Target: Methylated-DNA-[protein]-cysteine S-methyltransferase DNA binding domain-containing protein, from Gammaproteobacteria.

Target sequence: MDLSSLKPQAILTTVNSIPEGRLSSYGKIAAAAGLPQNARLVGQVLKHLPKDSQIPWHRVLNAQGNISFPKDSPSYQRQQAALMNEGHPKTLSKSHFLQNIWPS

Starting antibody Fv, with heavy (HC) and light (LC) chains each numbered sequentially: VH: EVQLVQSGAEVKKPGASVKVSCKASGYTFTNDEIHWVRQAPGQGLEWIGYIFLELGITTYRRKFQGRVTMTADTSTSTVYMELSSLRSEDTAVYYCARQSLYDSEPQGFDYWGQGTLVTVSS VL: DVQVTQSPSSLSASVGDRVTITCRSSQWLYDSDGFNGLSWYLHKPGKAPQLLIYEISKRASGVPDRFSGSGSGTDFTLTISSLQPEDFATYYCQQGSFSPVTFGQGTKVEIK

Predicted starting complex, target first:
């Protein structure tokens, strides 16, 4: 995967800008990166990050404010734990998501 | 008009490799994935994997890891699927199919190639 | 892996019949933007599969309105309101929300 190309770099720069304790969505990241209608590309870029990446991908949720991995997957559990470590509740409500969404 | 045109039928011996091409016309490879799906005689549809050209991302179904390689030539708008170490159970019709990553387009495989029969026999 | 399971595996029907095929996923289906990636395909021997329904209930271009999709969560349905001679085929549900992409085992609709 070539994460150095123009679109992936715009996406990663945008994701890296999400403040700790805040949340975003794939669509919001796509729009903020100047790539509206590319929410699925955001998902693909984040899915293929190296294991040792410092990009705060855990702060990016789907449009409903949910983790997009299957609930029985290790990735779901890892993202949920990372969000809890930043002060988010174990179960994310839509109102909590909207109150903490970035950009606001 | 979007069209996916595949290479012709192939007959191979066990242990050989096959490389199937899928040429796109009527659009530019941008935010699209090209998926490969096969159907063995009397069986259902089986997903093999995909390539996304802009990022060079490939993802293969676990059972094909190590035997499948997907590549592309953007200058000819053509993708390739190579399957190695062929076995008789690899006998199937192989399809390429397009999936858009644009949110406003269909979220399924809306365009398919005509299929390529690969026969593996001794 | 997210599995999708169809029911029934086959059925016999007459022209004009209402046909219902169900698909059950092992997980709730969401893609990266929250859209459900559940699709339905029609497949006839010697032809490429044809997309009928995407995102549970959206009809693909050129698909007659006798085809409809419904469902939520893990349970989804394809309905053909009045079966036509060209509708005798095998139908597949497919989830594309999660890798690997998975298809149901197929439902063969045969003439009675």
């Amino acid at each position: 995967m070539d994460l150095s190309s123009l679109k992936p770099q715009a996406i990663l720069t945008t994701v890296n800008s999400i403040p700790e304790g805040r949340l975003s969505s794939y669509g919001k990241i796509a729009a903020a990166a100047g790539l509206p209608q590319n929410a699925r590309l955001v998902g693909q870029v984040l899915k293929h990050l190296p294991k040792d990446s410092q990009i705060p991908w855990h702060r990016v949720l789907n449009a409903q404010g949910n983790i997009s991995f299957p609930k029985d997957s290790p990735s779901y559990q890892r993202q949920q734990a990372a969000l809890m470590n930043e002060g988010h509740p174990k179960t994310l409500s839509k109102s909590h998501f909207l109150q903490n969404i970035w950009p606001s | 008009e979007v069209q996916l045109v595949q290479s012709g039928a192939e007959v191979k011996k066990p242990g050989a490799s096959v490389k199937v091409s899928c040429k796109a016309s009527g659009y530019t490879f941008t935010n699209d994935e090209i998926h490969w799906v096969r159907q063995a005689p009397g069986q259902g549809l089986e997903w093999i994997g995909y390539i996304f050209l802009e990022l060079g991302i490939t993802t293969y179904r676990r059972k094909f890891q190590g035997r499948v390689t997907m590549t592309a030539d953007t200058s000819t708008s053509t993708v390739y699927m190579e399957l190695s170490s062929l076995r008789s159970e690899d006998t199937a019709v192989y399809y390429c199919a397009r999936q858009s990553l644009y949110d406003s387009e269909p979220q399924g495989f809306d365009y398919w190639g005509q299929g390529t029969l690969v026969t593996v026999s001794s | 892996d997210v599995q999708v399971t169809q029911s029934p595996s086959s059925l016999s029907a007459s022209v004009g019949d209402r046909v219902t095929i169900t698909c059950r996923s092992s997980q709730w289906l969401y893609d990266s933007d929250g859209f459900n990636g559940l699709s339905w395909y029609l497949h006839k021997p010697g032809k490429a599969p044809q997309l009928l329904i995407y995102e549970i209930s959206k009809r693909a271009s050129g698909v007659p309105d006798r085809f409809s999709g419904s469902g939520s969560g893990t349970d989804f349905t394809l309905t053909i309101s009045s079966l036509q001679p060209e509708d005798f085929a095998t139908y597949y549900c497919q989830q594309g929300s999660f890798s690997p992409v998975t298809f149901g085992q197929g439902t063969k609709v045969e003439i009675k």

All structures and binding changes here are computed predictions, not measurements.

## Mutant 1

What does HC Leu55→Ala/Ile57→Val do to affinity for the target?

Result: Predicted affinity falls, so the start remains the working design. In CDR-H2, Leu55 rests against target Pro8 and Ile57 against target His48. The mutant cannot be placed reliably on the target. Shortening both side chains probably removes useful nonpolar contact, though their effects cannot be separated.

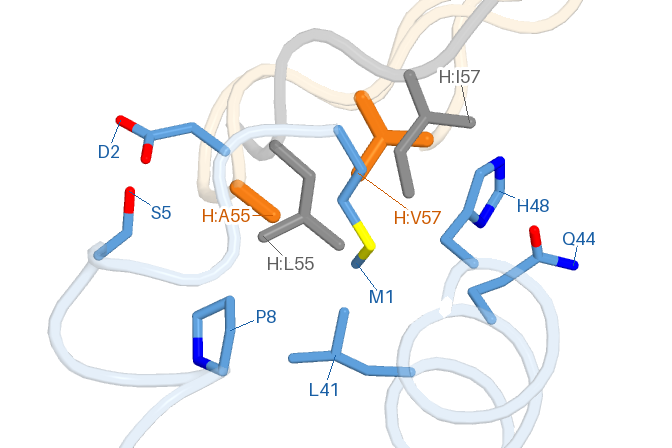
HC Leu55→Ala/Ile57→Val near target Pro8 and His48, with old side chains gray, new ones orange and target residues blue. Throughout, dashed lines are the polar contacts of just the one model drawn; the text counts only contacts that most of the models share.

## Mutant 2

How does LC Ser99→Glu change binding?

Result: It boosts predicted binding, and Glu99 joins the working design. Serine at this CDR-L3 position has no consistent partner, whereas glutamate forms a salt bridge with target Lys47. The added reach and negative charge likely explain the gain.

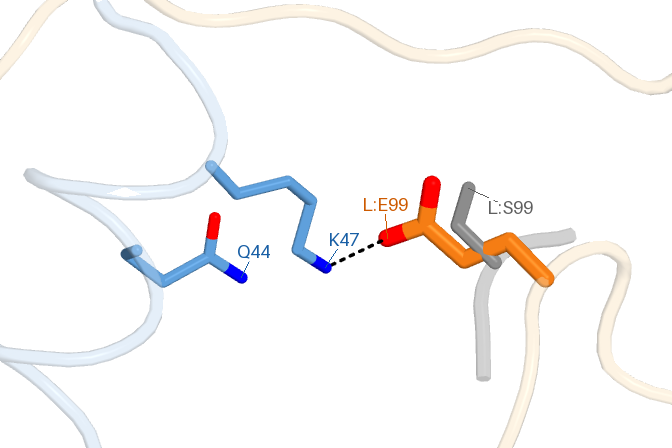
LC Ser99→Glu with target Gln44 and Lys47.

## Mutant 3

Does HC Leu55→Arg/Asp103→Glu bind less or more avidly than the working design?

Result: Far less avidly, by prediction. HC Leu55 contacts target Met1 and Pro8. Asp103, in CDR-H3, hydrogen-bonds to the target backbone from Gln37 to Arg40, where a loop enters a helix. No dependable binding geometry emerges for the mutant. Aspartate suits the exposed amides at a helix start, so glutamate may overreach, while arginine may be too polar for the leucine's site.

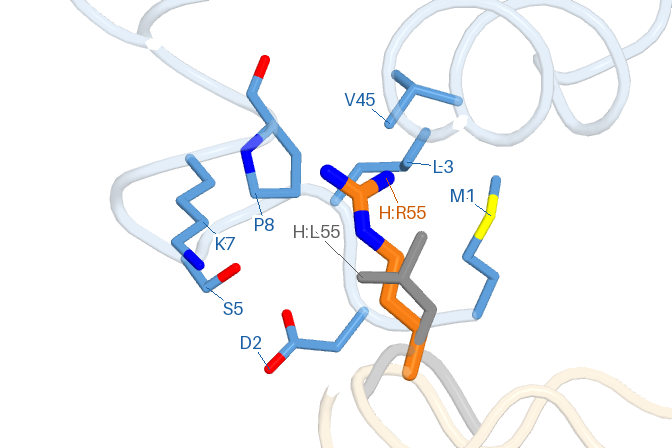
HC Leu55→Arg, overlaid on the earlier design's pose, near target Met1, Lys7 and Pro8.

## Mutant 4

HC Glu33→His/Ser104→Gln: keep or toss?

Result: Toss; modelled binding worsens sharply. Glu33 in CDR-H1 hydrogen-bonds to target Gln44, while Ser104 in CDR-H3 only grazes target Gln37. The mutant's placement is too uncertain to assign new contacts. Histidine may fit poorly beside Gln44, but the longer glutamine could also be responsible.

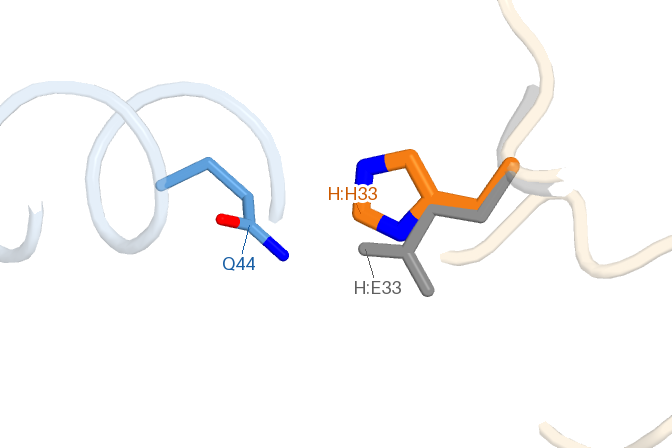
HC Glu33→His, overlaid on the earlier design's pose, beside target Gln44.

## Mutant 5

Is HC Leu101→Ser/LC Phe98→Leu likely to hurt the interaction?

Result: Yes, it is predicted to hurt badly. Leu101 in CDR-H3 lies against target Arg40 and Gln44, and Phe98 in CDR-L3 against target Phe69 and Pro70. The mutant yields no trustworthy complex. Both replacements are smaller, suggesting a loss of packing at either or both sites.

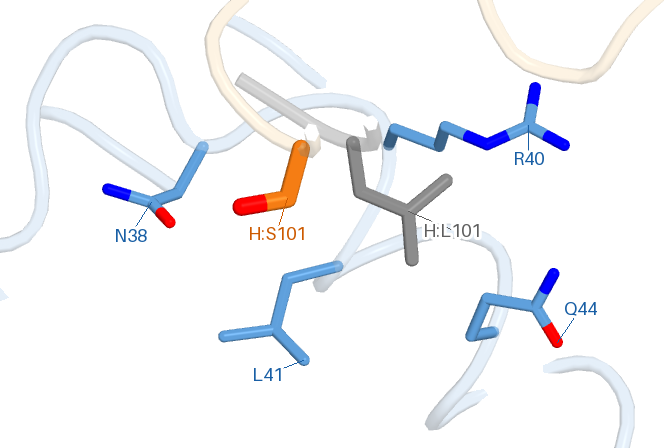
HC Leu101→Ser with target Arg40, Leu41 and Gln44.

## Mutant 6

Is HC Asp103→His/LC Tyr30→Leu predicted to strengthen or weaken binding?

Result: It is predicted to weaken it greatly, and the mutant's contacts are unresolved. Tyr30 in CDR-L1 merely brushes target Asn62 and Lys71, whereas HC Asp103 grips the target backbone from Gln37 to Arg40. Losing that carboxylate is the likelier cause, although this pair does not isolate it.

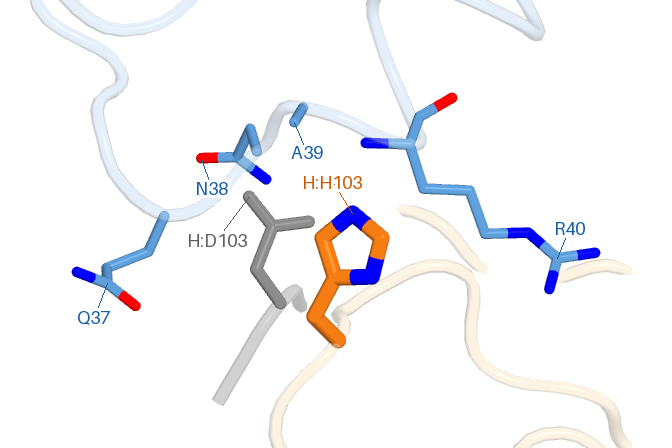
HC Asp103→His with target Gln37, Asn38, Ala39 and Arg40.

## Mutant 7

What does LC Phe98→Arg do to affinity?

Result: It reduces predicted affinity. The phenylalanine covers both Phe69 and Pro70 in a target loop, while arginine retains only Pro70. A flexible, charged side chain appears to be a poor substitute for a ring against this nonpolar patch.

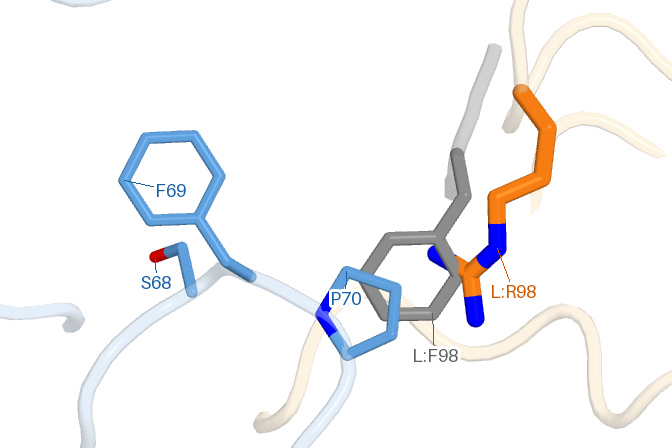
LC Phe98→Arg with target Ser68, Phe69 and Pro70.

## Mutant 8

Briefly, how does HC Phe52→Ser/Glu105→Gln change binding?

Result: It severely erodes computed binding. Phe52 in CDR-H2 leans on target Leu41, and Glu105 in CDR-H3 hydrogen-bonds through its backbone to target Arg40. The mutant has no clear docking position. Glutamine could in principle preserve a backbone bond, so suspicion falls on the missing ring, though removing a negative charge near Arg40 may matter too.

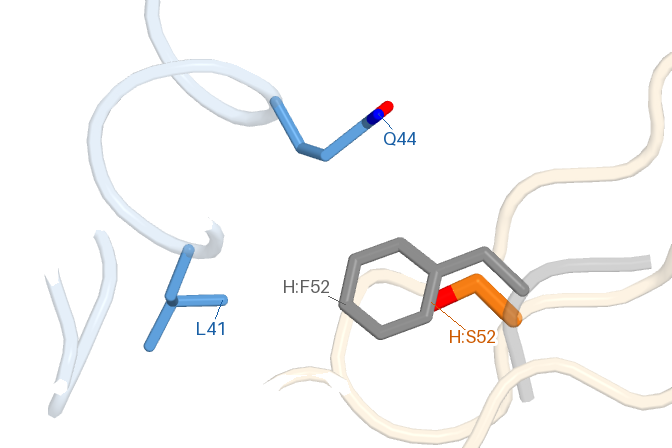
HC Phe52→Ser with target Leu41 and Gln44.

## Mutant 9

Compared with the working design, is HC Glu54→Arg/Ser100→Leu a less or more avid binder?

Result: It is expected to be much less avid. Glu54 in CDR-H2 forms a salt bridge with target Lys7, and the backbone of Ser100 in CDR-H3 hydrogen-bonds to target Arg40. How the mutant would sit is unclear. The charge reversal could repel Lys7, and leucine could crowd CDR-H3.

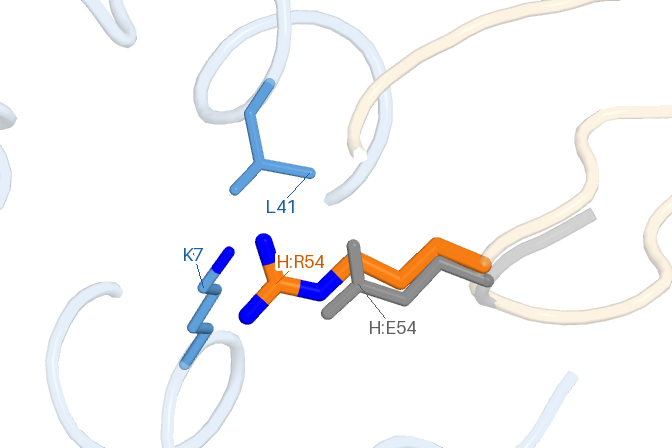
HC Glu54→Arg, overlaid on the earlier design's pose, near target Lys7 and Leu41.

## Mutant 10

HC Ile57→His: keep or toss, as far as binding goes?

Result: Toss; predicted binding is far worse. The isoleucine nestles against target Met1 and His48, and this mutation alone leaves the complex without a reliable arrangement. The site seems to favor a sizeable aliphatic side chain over a flat, polar ring.

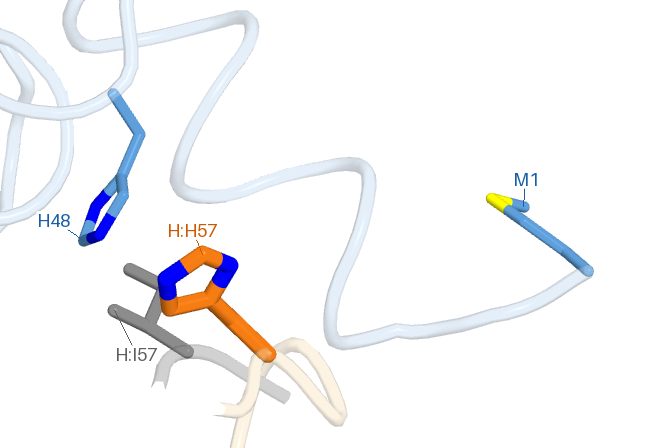
HC Ile57→His with target Met1 and His48.

## Mutant 11

Is HC Asn31→Gln/LC Gly34→Leu likely to harm the interaction?

Result: No, predicted binding stays about the same, and neither mutation is carried forward. In CDR-H1, Gln31 keeps the asparagine's hydrogen bond to target Asn38 and also reaches Lys7. In CDR-L1, Gly34 hardly meets the target, whereas Leu34 contacts target Tyr26. However, HC Asp103 loses its bond to the target's Arg40 backbone, which may offset these gains.

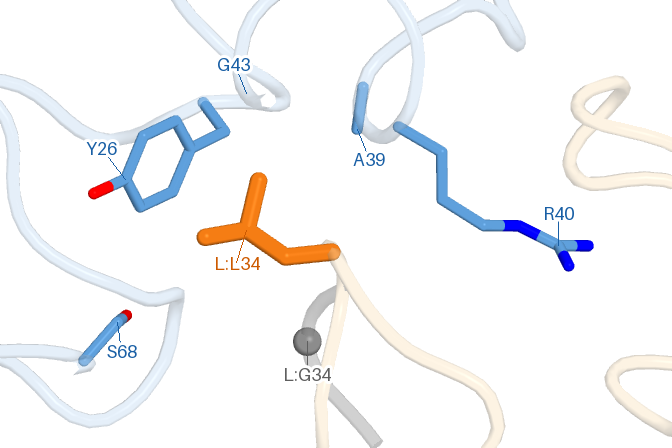
LC Gly34→Leu near target Tyr26, Ala39 and Arg40, with the old binder overlaid on the new pose.

## Mutant 12

Should HC Leu55→Asn/LC Asp33→Tyr strengthen or weaken binding?

Result: It is predicted to weaken it substantially. HC Leu55 touches target Met1 and Pro8, while Asp33 in CDR-L1 forms a salt bridge with target Arg40. No credible set of new contacts emerges. Asparagine brings polarity to a greasy site and tyrosine trades charge for bulk, so either could explain the loss.

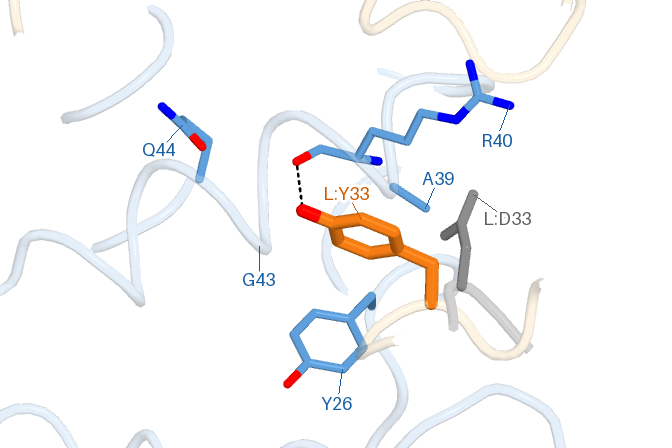
LC Asp33→Tyr with target Tyr26, Ala39 and Arg40.

## Mutant 13

What happens to affinity with LC Tyr30→Arg/Gly34→Ile?

Result: Predicted affinity rises, and both mutations enter the working design. The old residues only skim the target. Now LC Arg30 hydrogen-bonds to the backbone of target Ile67, and LC Ile34 fits against target Tyr26, Ala39, Arg40 and Ser68, although LC Gln27 loses touch with target Pro70. Isoleucine plausibly fills space that glycine leaves empty, but either mutation could supply the gain.

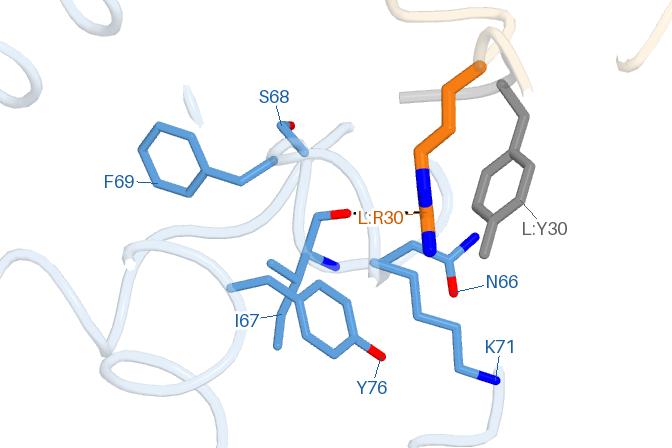
LC Tyr30→Arg with target Ile67, Ser68 and Lys71.

## Mutant 14

In short, how does HC Phe52→Tyr/LC Ile34→Val alter binding?

Result: It erodes modelled binding steeply. HC Phe52 contacts target Leu41 and Gln44, but tyrosine keeps only Leu41. LC Val34 holds target Tyr26 while giving up Ala39, Arg40 and Ser68. Elsewhere, HC Tyr50 gains a hydrogen bond to target Gln44, and HC Glu54 a salt bridge to target Lys7. These polar gains apparently cannot repay the lost packing, conservative as both mutations look.

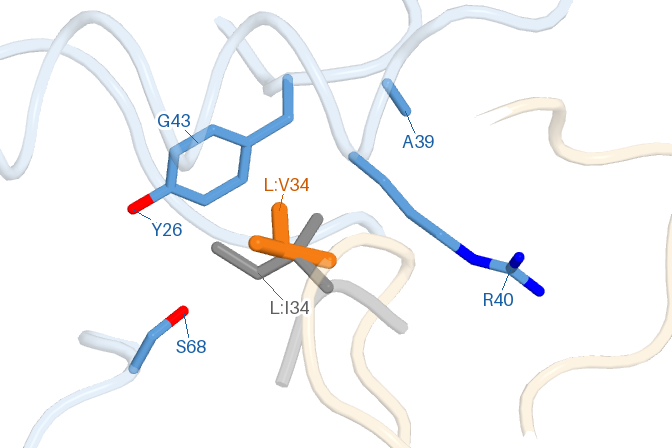
LC Ile34→Val with target Tyr26, Ala39, Arg40 and Ser68.

## Mutant 15

Does HC Leu101→Tyr/LC Arg30→Tyr bind less or more avidly than the working design?

Result: More avidly, as computed, and both mutations are kept. HC Tyr101 retains the leucine's contacts with target Arg40 and Gln44, but not Leu41. The restored LC Tyr30 exchanges the bond to target Ile67 for packing along Ser68, Phe69 and Pro70. Broad rings may suit both surfaces, though neither is tested alone.

The surrounding contacts shift as well. HC Glu54, HC Leu55 and LC Phe35 gain packing against target Lys7, Leu41 and Tyr26, respectively. HC Glu33 loses its hydrogen bond to target Gln44, LC Ile34 leaves target Arg40, and LC Phe98 leaves target Pro70.

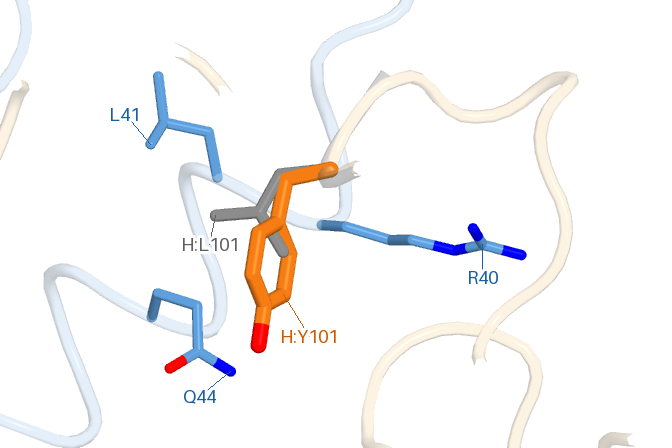
HC Leu101→Tyr with target Arg40, Leu41 and Gln44.

## Mutant 16

LC Leu29→Val/Ser97→Glu: keep or toss?

Result: Toss; predicted binding drops markedly. Leu29 in CDR-L1 makes glancing contact with target Pro70, as Ser97 in CDR-L3 does with target Lys47. Neither replacement has a stable partner, and LC Phe35 comes away from target Tyr26. These small contact changes do not explain so large a loss.

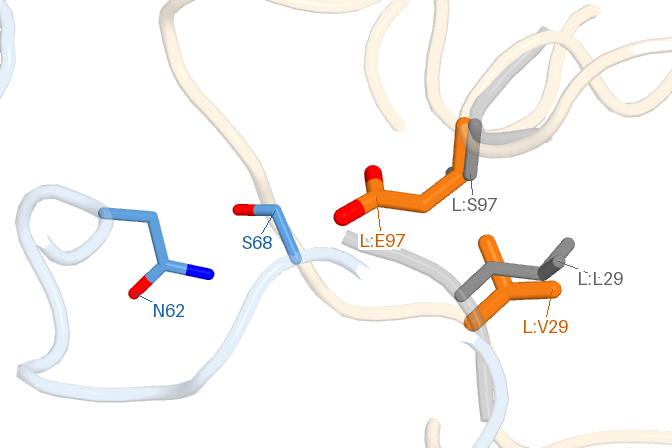
LC Leu29→Val/Ser97→Glu near target Asn62 and Ser68, with the old binder overlaid on the new pose.

## The best design and what the target favors

Mutant 15 is the best overall, with a confidently modelled interface and far better predicted binding than the start. It carries HC Leu101→Tyr/LC Gly34→Ile/LC Ser99→Glu.

Final sequences: VH: EVQLVQSGAEVKKPGASVKVSCKASGYTFTNDEIHWVRQAPGQGLEWIGYIFLELGITTYRRKFQGRVTMTADTSTSTVYMELSSLRSEDTAVYYCARQSYYDSEPQGFDYWGQGTLVTVSS VL: DVQVTQSPSSLSASVGDRVTITCRSSQWLYDSDIFNGLSWYLHKPGKAPQLLIYEISKRASGVPDRFSGSGSGTDFTLTISSLQPEDFATYYCQQGSFEPVTFGQGTKVEIK

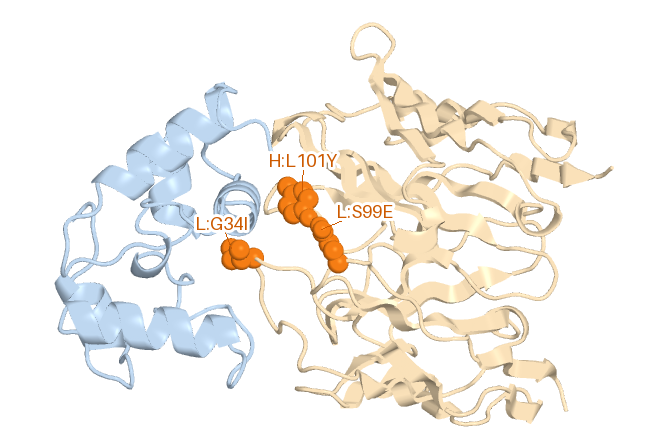
The final complex, with the target pale blue, the binder pale orange and side chains that differ from the start as orange spheres.

The predictions favor a binder centered on the target's Gln37 to Arg40 segment. A short carboxylate, HC Asp103, meets the backbone there, while target Arg40 receives packing from HC Tyr101, hydrogen bonds from the binder's backbone and a salt bridge from LC Glu55.

Around this center, they favor closely fitted nonpolar and aromatic side chains: HC Phe52, Leu55 and Ile57 across target Met1, Leu41 and His48; LC Ile34 and Phe35 on target Tyr26; and a ring, finally LC Tyr30, on target Phe69 and Pro70. Glutamate at LC 99 helps when introduced, although its salt bridge to target Lys7 is not among the final contacts.

The predictions most directly disfavor histidine at HC 57 and arginine at LC 98. Paired mutations also suggest avoiding smaller side chains at the packing sites, replacements for HC Asp103, and the removal of acidic residues near target Lys7 and Arg40.